Mutating an antibody against ribosomal protein L30

The target is bacterial 50S ribosomal protein L30: MANTAGSRVLRITLKRSGIGCPRYQRETLRGLGLTRLGKTTTRHDSPSLQGRLRTVRHLIEVCEHES

We start from this antibody Fv: VH: QVQLVQSGAEVKKPGSSVKVSCKASGGTSSNKAISWVRQAPGQGLEWMGWIMIDDGETNYAQKFQGRVIITADESSNTAYMELNSLKSEDTAVYYCAKFFLEPYRNSGKYYPAGLGIWGQGTMVTVSS VL: DIVLTQTPLSLPVSLGDQASISCRSSQSLLSFDGDNELHWYLQKPGQSPKLLIYKASKRFSGVPDRFSGSGSGTDFTLKISRVEAEDLGVYFCSQLSKDETITFGAGTKLELK

Co-folded model of the target and the binder:
Amino acid sequence: MANTAGSRVLRITLKRSGIGCPRYQRETLRGLGLTRLGKTTTRHDSPSLQGRLRTVRHLIEVCEHES
Amino acid sequence: QVQLVQSGAEVKKPGSSVKVSCKASGGTSSNKAISWVRQAPGQGLEWMGWIMIDDGETNYAQKFQGRVIITADESSNTAYMELNSLKSEDTAVYYCAKFFLEPYRNSGKYYPAGLGIWGQGTMVTVSS
Amino acid sequence: DIVLTQTPLSLPVSLGDQASISCRSSQSLLSFDGDNELHWYLQKPGQSPKLLIYKASKRFSGVPDRFSGSGSGTDFTLKISRVEAEDLGVYFCSQLSKDETITFGAGTKLELK
């Protein structure tokens, strides 16, 4: 049951175009809602999310969300 | 070393269509994108659209939306550009091109930069 | 759409001159990772365009070091330190938009006086 104090939320920004990249990378970007250069989305951290981020790490920037 | 070889010159009448092919050959290509760019005689360069050869995803310049259809056959590594309802102002050299893929560090991953590889061009003449 | 304005449209030179070509963008081309999505091409008569400079300042493979690119945001410059006969032709700038569309400048013709 143990969770860290407070939910961890990540801010993910599309920094580079996926043009010419393999299909699975482009599909991962679309699944993250990163459909336009400079677009930012926020997501709760999870093992599933981390796997998707690793797939497209060269195209994105990941920061902890601070509001 | 990837090369782009295009189909031969065509002469067309107004109102007809033209379909130009662009075959990528040489090397193993993880580069899935082909762009189409045209140039009327004595004029500048005009981007028409691109296609991802592996899944057929396209993006078209607004000017050509509705008149251009870009397709691909992944098994032959060939892209096609079809332009419909031809007019005399469509007389141009039509090029295919691939993005230069800049390596991302030593990761084995890449991202696009300018158009690094160009086909030889296909002259399409539209006249009565 | 992003408009690229090149100046001059025609640039007469003598061999050995320094040449400078400007490209101005209607919107900033600076990406979130600090690169500018501006590229330069040379088209020699009767040939396909060839990539010279990518991301504003990086020379493409095989491009001589007399070519250099500079600028950021909306104003970009291509310089040729000493013009050679093989440098004559039309130079185009291009950009990749956030919607992954491409536009080109109108071109600058580098020609002998």

The site is rich in positive charge. A target loop runs from Lys15 and Arg16 through hydrophobic Ile19 to Pro22. Around it lie Arg23, Arg26 and His58 in helices, and Arg36 and Leu37 in another loop.

Antibody residues are marked HC or LC, for heavy or light chain, and numbered sequentially along each. Unmarked residues are the target's. Every structure and binding effect here is calculated, not measured. Each mutant is built on and compared with the baseline, the best design so far.

1. We change HC tryptophan 50 to isoleucine, aspartate 54 to phenylalanine, aspartate 55 to tryptophan and tyrosine 111 to tryptophan. HC Trp50 rests on Ile19, both aspartates form salt bridges with Arg26, and HC Tyr111 touches Arg16. Predicted affinity decreases. The antibody shifts, and the new rings lie against arginines, with HC Trp111 also reaching His58 and Leu59. Such packing may not repay the lost salt bridges and backbone hydrogen bonds.

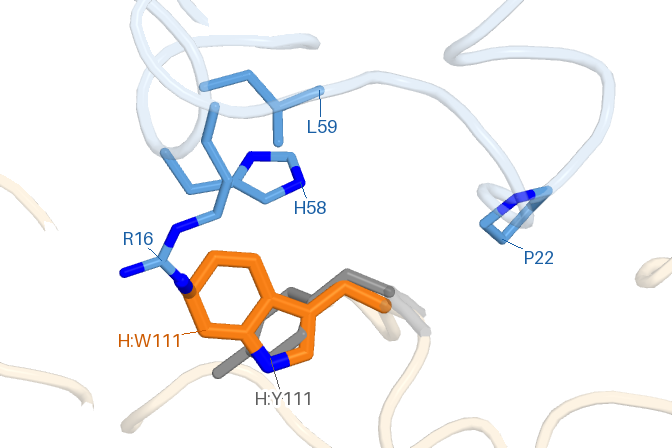
HC tyrosine 111 to tryptophan near Arg16, His58 and Leu59, with the old antibody overlaid on the new pose: old side chain gray, new orange, target blue. Only one of the repeated predictions is pictured each time, with dashes for its possible hydrogen bonds; the description keeps to bonds found in a majority of the models.

2. HC Pro112, in CDR-H3, sits against Ser17 and Ile19, and we mutate proline 112 to glutamine. The calculation favors this, and it becomes the baseline. Glutamine keeps the same partners, while Arg16 loses both a salt bridge to LC Asp35 and a repulsive neighbor, LC Lys55. The contacts offer no clear explanation.

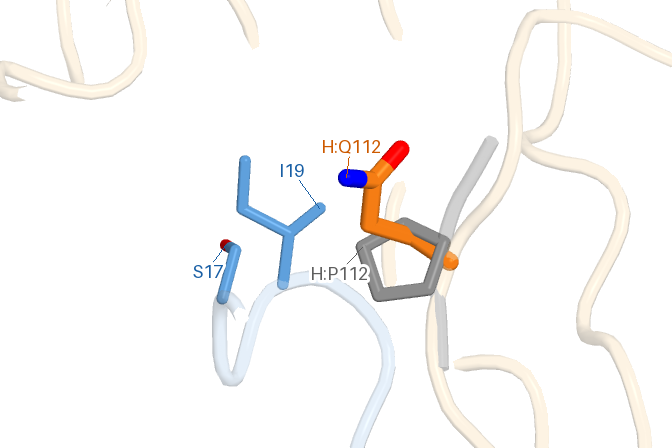
HC proline 112 to glutamine, beside Ser17 and Ile19.

3. Next come HC tyrosine 110 to arginine and tyrosine 111 to methionine. The first hydrogen-bonds to His58 through its backbone, and the second lies against Arg16. Predicted affinity is about level, so the baseline stays. HC Arg110 only grazes Cys21 and His58, while HC Met111 covers Arg16 and His58, perhaps offsetting hydrogen bonds lost here and at Gly20 and Arg23.

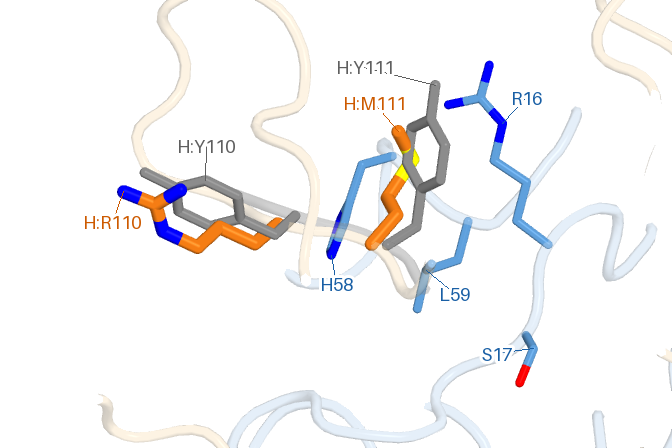
HC tyrosine 110 to arginine and tyrosine 111 to methionine, with Arg16 and His58.

4. We pair HC leucine 101 to methionine with LC lysine 98 to alanine. The leucine touches Gly20. The lysine lies against Arg36 and Leu37, with a backbone hydrogen bond to the latter. This is a better predicted binder, and both mutations carry forward. Methionine stays on Gly20, and alanine keeps the Leu37 contacts but leaves Arg36. Removing a positive charge there could help, but neither mutation is tested alone.

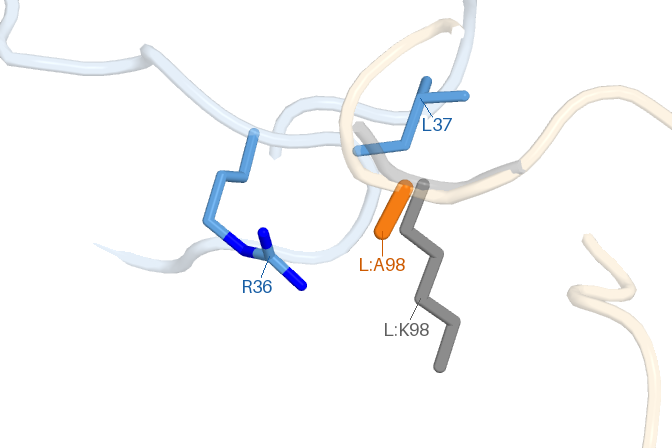
LC lysine 98 to alanine, next to Arg36 and Leu37.

5. Now we take HC serine 107 to threonine, at a position with no stable target contact. The calculation is indifferent, and serine stays. Threonine makes no lasting contact either, so its extra methyl presumably has nothing to act on.

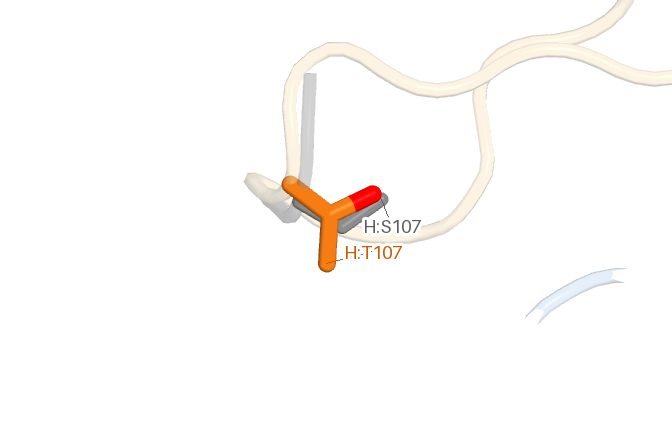
HC serine 107 to threonine, with no target residue close enough to draw.

6. This mutant combines HC tyrosine 104 to aspartate, serine 107 to threonine and glutamine 112 to alanine with LC serine 31 to glutamine. The tyrosine touches His58, HC Gln112 touches Ser17, and neither serine has a steady partner. Predicted affinity increases, and all four enter the baseline. HC Asp104 keeps His58 and adds a salt bridge to Arg16. HC Thr107 meets Arg57, HC Ala112 meets Ile19, and LC Gln31 meets Leu37. The new charge pair is a plausible contributor, though not isolated here.

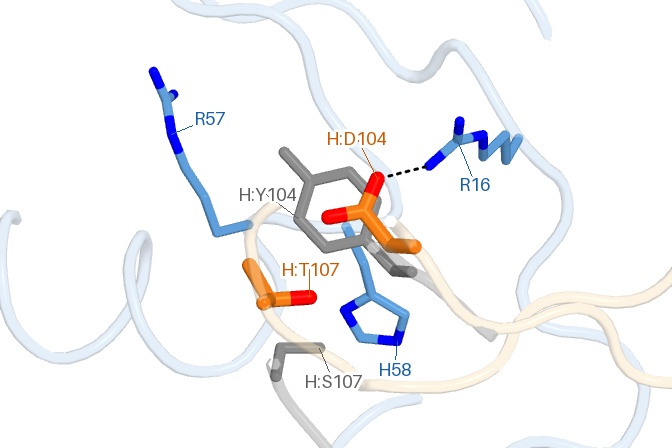
HC tyrosine 104 to aspartate and serine 107 to threonine, with Arg16, Arg57 and His58.

7. We try HC alanine 33 to histidine and aspartate 55 to glutamine, plus LC glutamine 31 to leucine and alanine 98 to tryptophan. HC Ala33 skims Ile19 and Gly20, HC Asp55 pairs with Arg26, and both LC residues contact Leu37. The mutant is disfavored by the calculation. Histidine reaches Ile19 and tryptophan reaches Arg36, but the salt bridge and the backbone bond to Leu37 disappear. HC Ala112 and LC Glu100 also leave Ile19, suggesting that added bulk disturbs the fit.

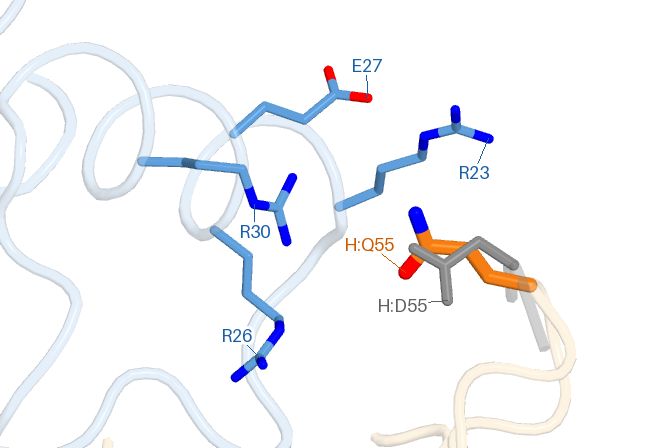
HC aspartate 55 to glutamine, near Arg23 and Arg26.

8. Here the only mutation is HC aspartate 104 to threonine, at the residue contacting Arg16 and His58. Predicted affinity decreases sharply. Threonine still touches His58 but cannot form the salt bridge, and some packing elsewhere is lost, including LC Phe32 on Thr13 and Glu61. This single change is good evidence that the negative charge facing Arg16 matters.

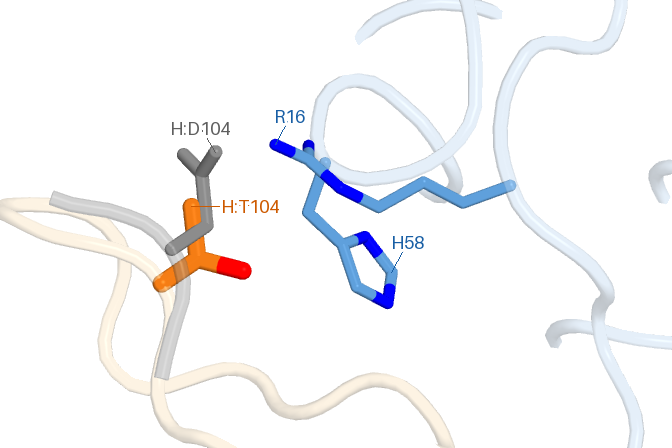
HC aspartate 104 to threonine, with Arg16 and His58.

9. We change HC threonine 107 to tyrosine and lysine 109 to glutamine. The threonine rests on Arg57, while the lysine touches His58 and hydrogen-bonds to the backbone of Arg54 and Thr55. The result is a large predicted loss. Tyrosine spreads across Arg57 and His58, and glutamine trades the backbone bonds for one to Gln25. The larger ring, the lost bonds or their combination could be responsible.

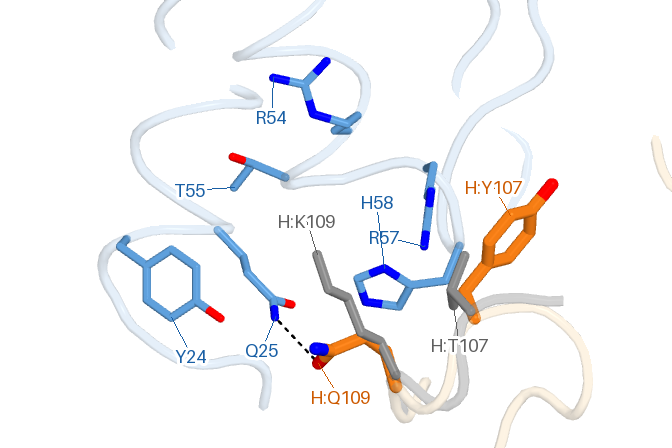
HC threonine 107 to tyrosine and lysine 109 to glutamine, near Gln25, Arg54, Thr55, Arg57 and His58.

10. HC tryptophan 50 to isoleucine and methionine 101 to tyrosine join LC alanine 98 to tyrosine and aspartate 99 to histidine. The HC pair covers Ile19 through Cys21, LC Ala98 bonds to the Leu37 backbone, and LC Asp99 pairs with Arg36. This is a much poorer predicted binder. HC Tyr101 gains hydrogen bonds to the Ile19 and Gly20 backbone, but the Leu37 bond and Arg36 salt bridge vanish. Those losses, or thinner packing around Ile19, may outweigh the additions.

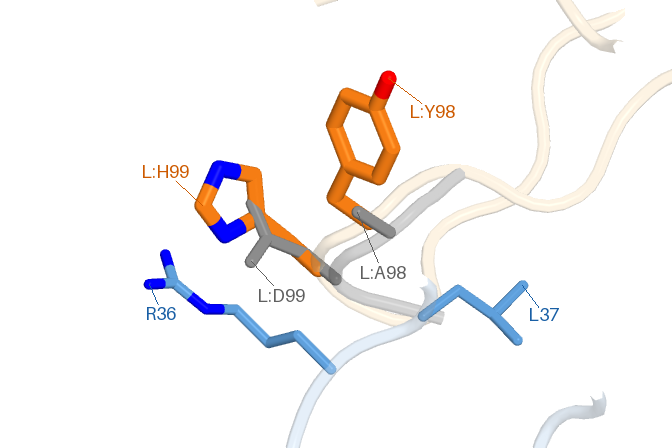
LC alanine 98 to tyrosine and aspartate 99 to histidine, beside Arg36 and Leu37.

11. We mutate HC methionine 52 to alanine, aspartate 104 to asparagine and tyrosine 111 to tryptophan, along with LC aspartate 33 to tyrosine. The methionine spans Ile19, Gly20 and Arg26, and the others all contact Arg16, the aspartates through salt bridges. The calculation strongly disfavors it. Alanine loses touch with the target, and both bridges go, although LC Asp35 forms one and LC Tyr33 bonds to the Lys15 backbone. As in mutant 8, neutralizing HC position 104 is a likely cause.

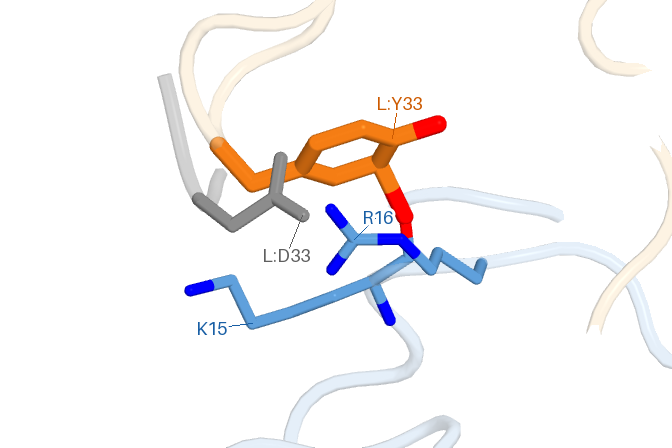
LC aspartate 33 to tyrosine, with Lys15 and Arg16.

12. Now we combine HC methionine 52 to glutamine with LC alanine 98 to lysine. The methionine lies on Ile19, Gly20 and Arg26, and the alanine bonds to the Leu37 backbone. Predicted affinity hardly moves, and neither is kept. Glutamine leaves Ile19 but hydrogen-bonds to the Gly20 backbone, perhaps an even trade. Lysine preserves the Leu37 bond, and its tolerated return cautions against crediting charge removal for mutant 4.

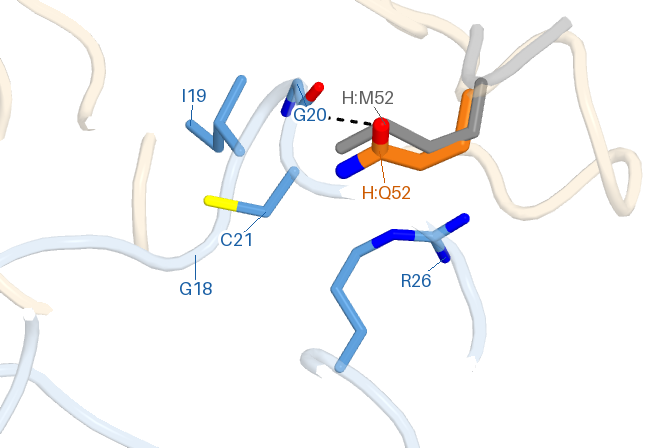
HC methionine 52 to glutamine, near Ile19, Gly20 and Arg26.

13. We test LC aspartate 33 to tyrosine alone, replacing a residue that touches Lys15 and pairs with Arg16. There is no clear predicted gain or loss, so aspartate remains. Tyrosine keeps Lys15 and hydrogen-bonds to Glu61. This salt bridge seems replaceable, at least while HC Asp104 still engages Arg16.

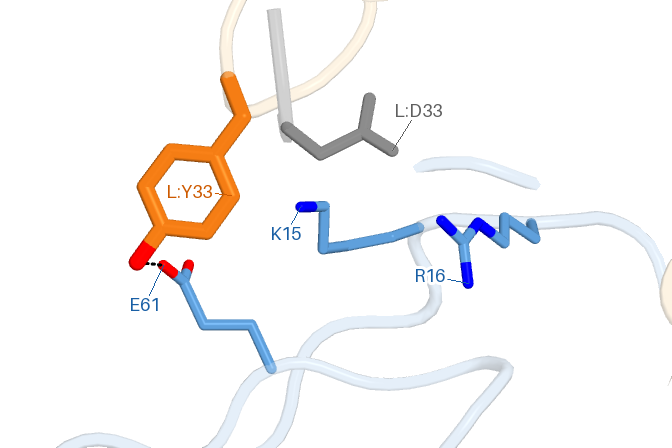
LC aspartate 33 to tyrosine, among Lys15, Arg16 and Glu61.

14. Next are HC lysine 32 to arginine, aspartate 54 to glutamate and aspartate 55 to asparagine, with LC phenylalanine 32 to methionine. The lysine bonds to Gly20 backbone to backbone, both aspartates pair with Arg26, and the phenylalanine covers Thr13 and Glu61. The calculation rates it about equal, leaving the baseline unchanged. Arginine and methionine preserve the old contacts, and HC Glu54 retains a hydrogen bond to the Arg23 backbone. Both Arg26 bridges go, but LC Glu100 forms another, which may compensate.

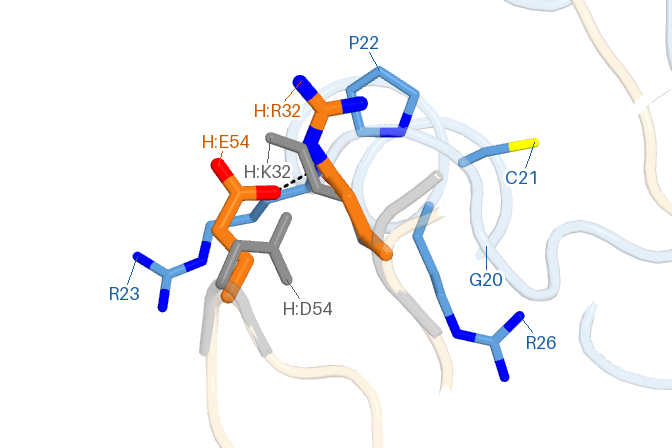
HC lysine 32 to arginine and aspartate 54 to glutamate, with Gly20, Pro22, Arg23 and Arg26.

15. We change HC methionine 52 to glutamine, proline 103 to arginine, arginine 105 to glutamate and lysine 109 to asparagine. The methionine covers Ile19, Gly20 and Arg26, the middle two lack steady contacts, and the lysine contacts Arg54, Thr55 and His58. Predicted affinity is essentially unchanged, and none is adopted. Glutamine again bonds to Gly20, and the new charges find no partners. Asparagine keeps only His58, so the lysine's hydrogen bonds alone may not explain mutant 9.

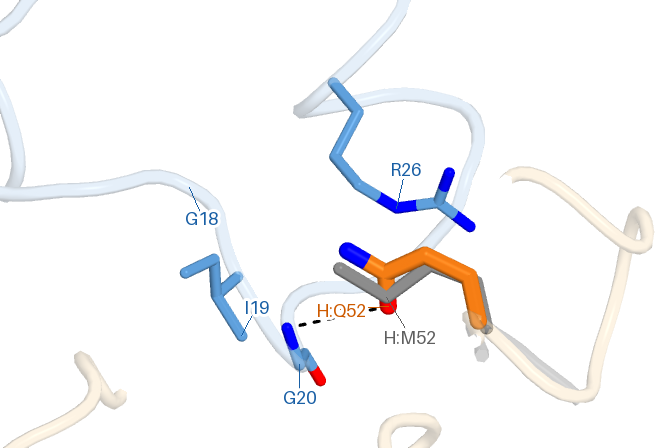
HC methionine 52 to glutamine, beside Ile19, Gly20 and Arg26.

16. We try HC aspartate 54 to tyrosine, aspartate 55 to leucine, tyrosine 110 to arginine and tyrosine 111 to threonine. The aspartates pair with Arg26, and the tyrosines contact His58 and Arg16, respectively. A large predicted loss follows. HC Tyr54 meets Arg23 and HC Leu55 lies on Arg26, but their salt bridges go unreplaced. HC Thr111 leaves Arg16, and hydrogen bonds to Gly20 and His58 disappear. These losses probably add up.

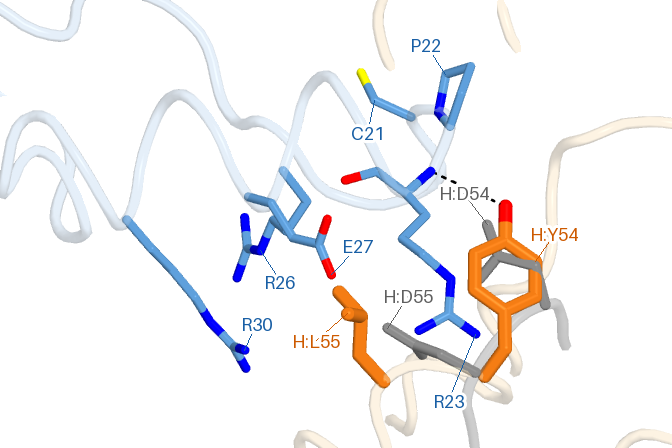
HC aspartate 54 to tyrosine and aspartate 55 to leucine, near Arg23, Arg26 and Glu27.

The best design is mutant 6, a far better predicted binder than the start, with a confidently modelled interface. It differs from the start at HC Met101, Asp104, Thr107 and Ala112, and LC Gln31 and Ala98.

Its sequence is: VH: QVQLVQSGAEVKKPGSSVKVSCKASGGTSSNKAISWVRQAPGQGLEWMGWIMIDDGETNYAQKFQGRVIITADESSNTAYMELNSLKSEDTAVYYCAKFFMEPDRNTGKYYAAGLGIWGQGTMVTVSS VL: DIVLTQTPLSLPVSLGDQASISCRSSQSLLQFDGDNELHWYLQKPGQSPKLLIYKASKRFSGVPDRFSGSGSGTDFTLKISRVEAEDLGVYFCSQLSADETITFGAGTKLELK

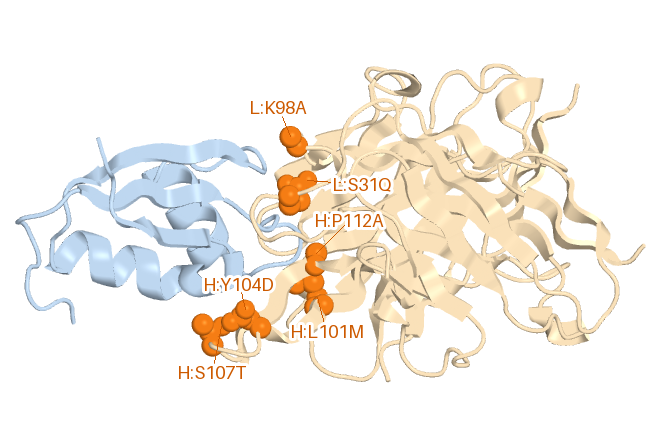
The final complex, target pale blue and antibody pale orange, with side chains that differ from the start as orange spheres.

So what does L30 want? The predictions favor acidic side chains placed against its arginines. The clearest case is HC Asp104 facing Arg16, while LC Asp33 can be exchanged. HC Asp54, Asp55 and Glu57 surround Arg26, and LC Asp99 meets Arg36, though these are never tested singly.

The favored design also encloses Ile19 with hydrophobic side chains, including HC Trp50, Met52, Phe99 and Ala112 and LC Leu96. Backbone hydrogen bonds run from HC Lys32 to Gly20 and from LC Ala98 to Leu37. The latter survives with alanine or lysine, but not in mutants with an aromatic there.

The calculations argue against neutralizing HC position 104, replacing the CDR-H2 aspartates with hydrophobic residues, and crowding HC position 107 or LC position 98 with large rings, although the last two lessons rest on combined mutations. On this target, extra packing is not predicted to make up reliably for a well-placed charge.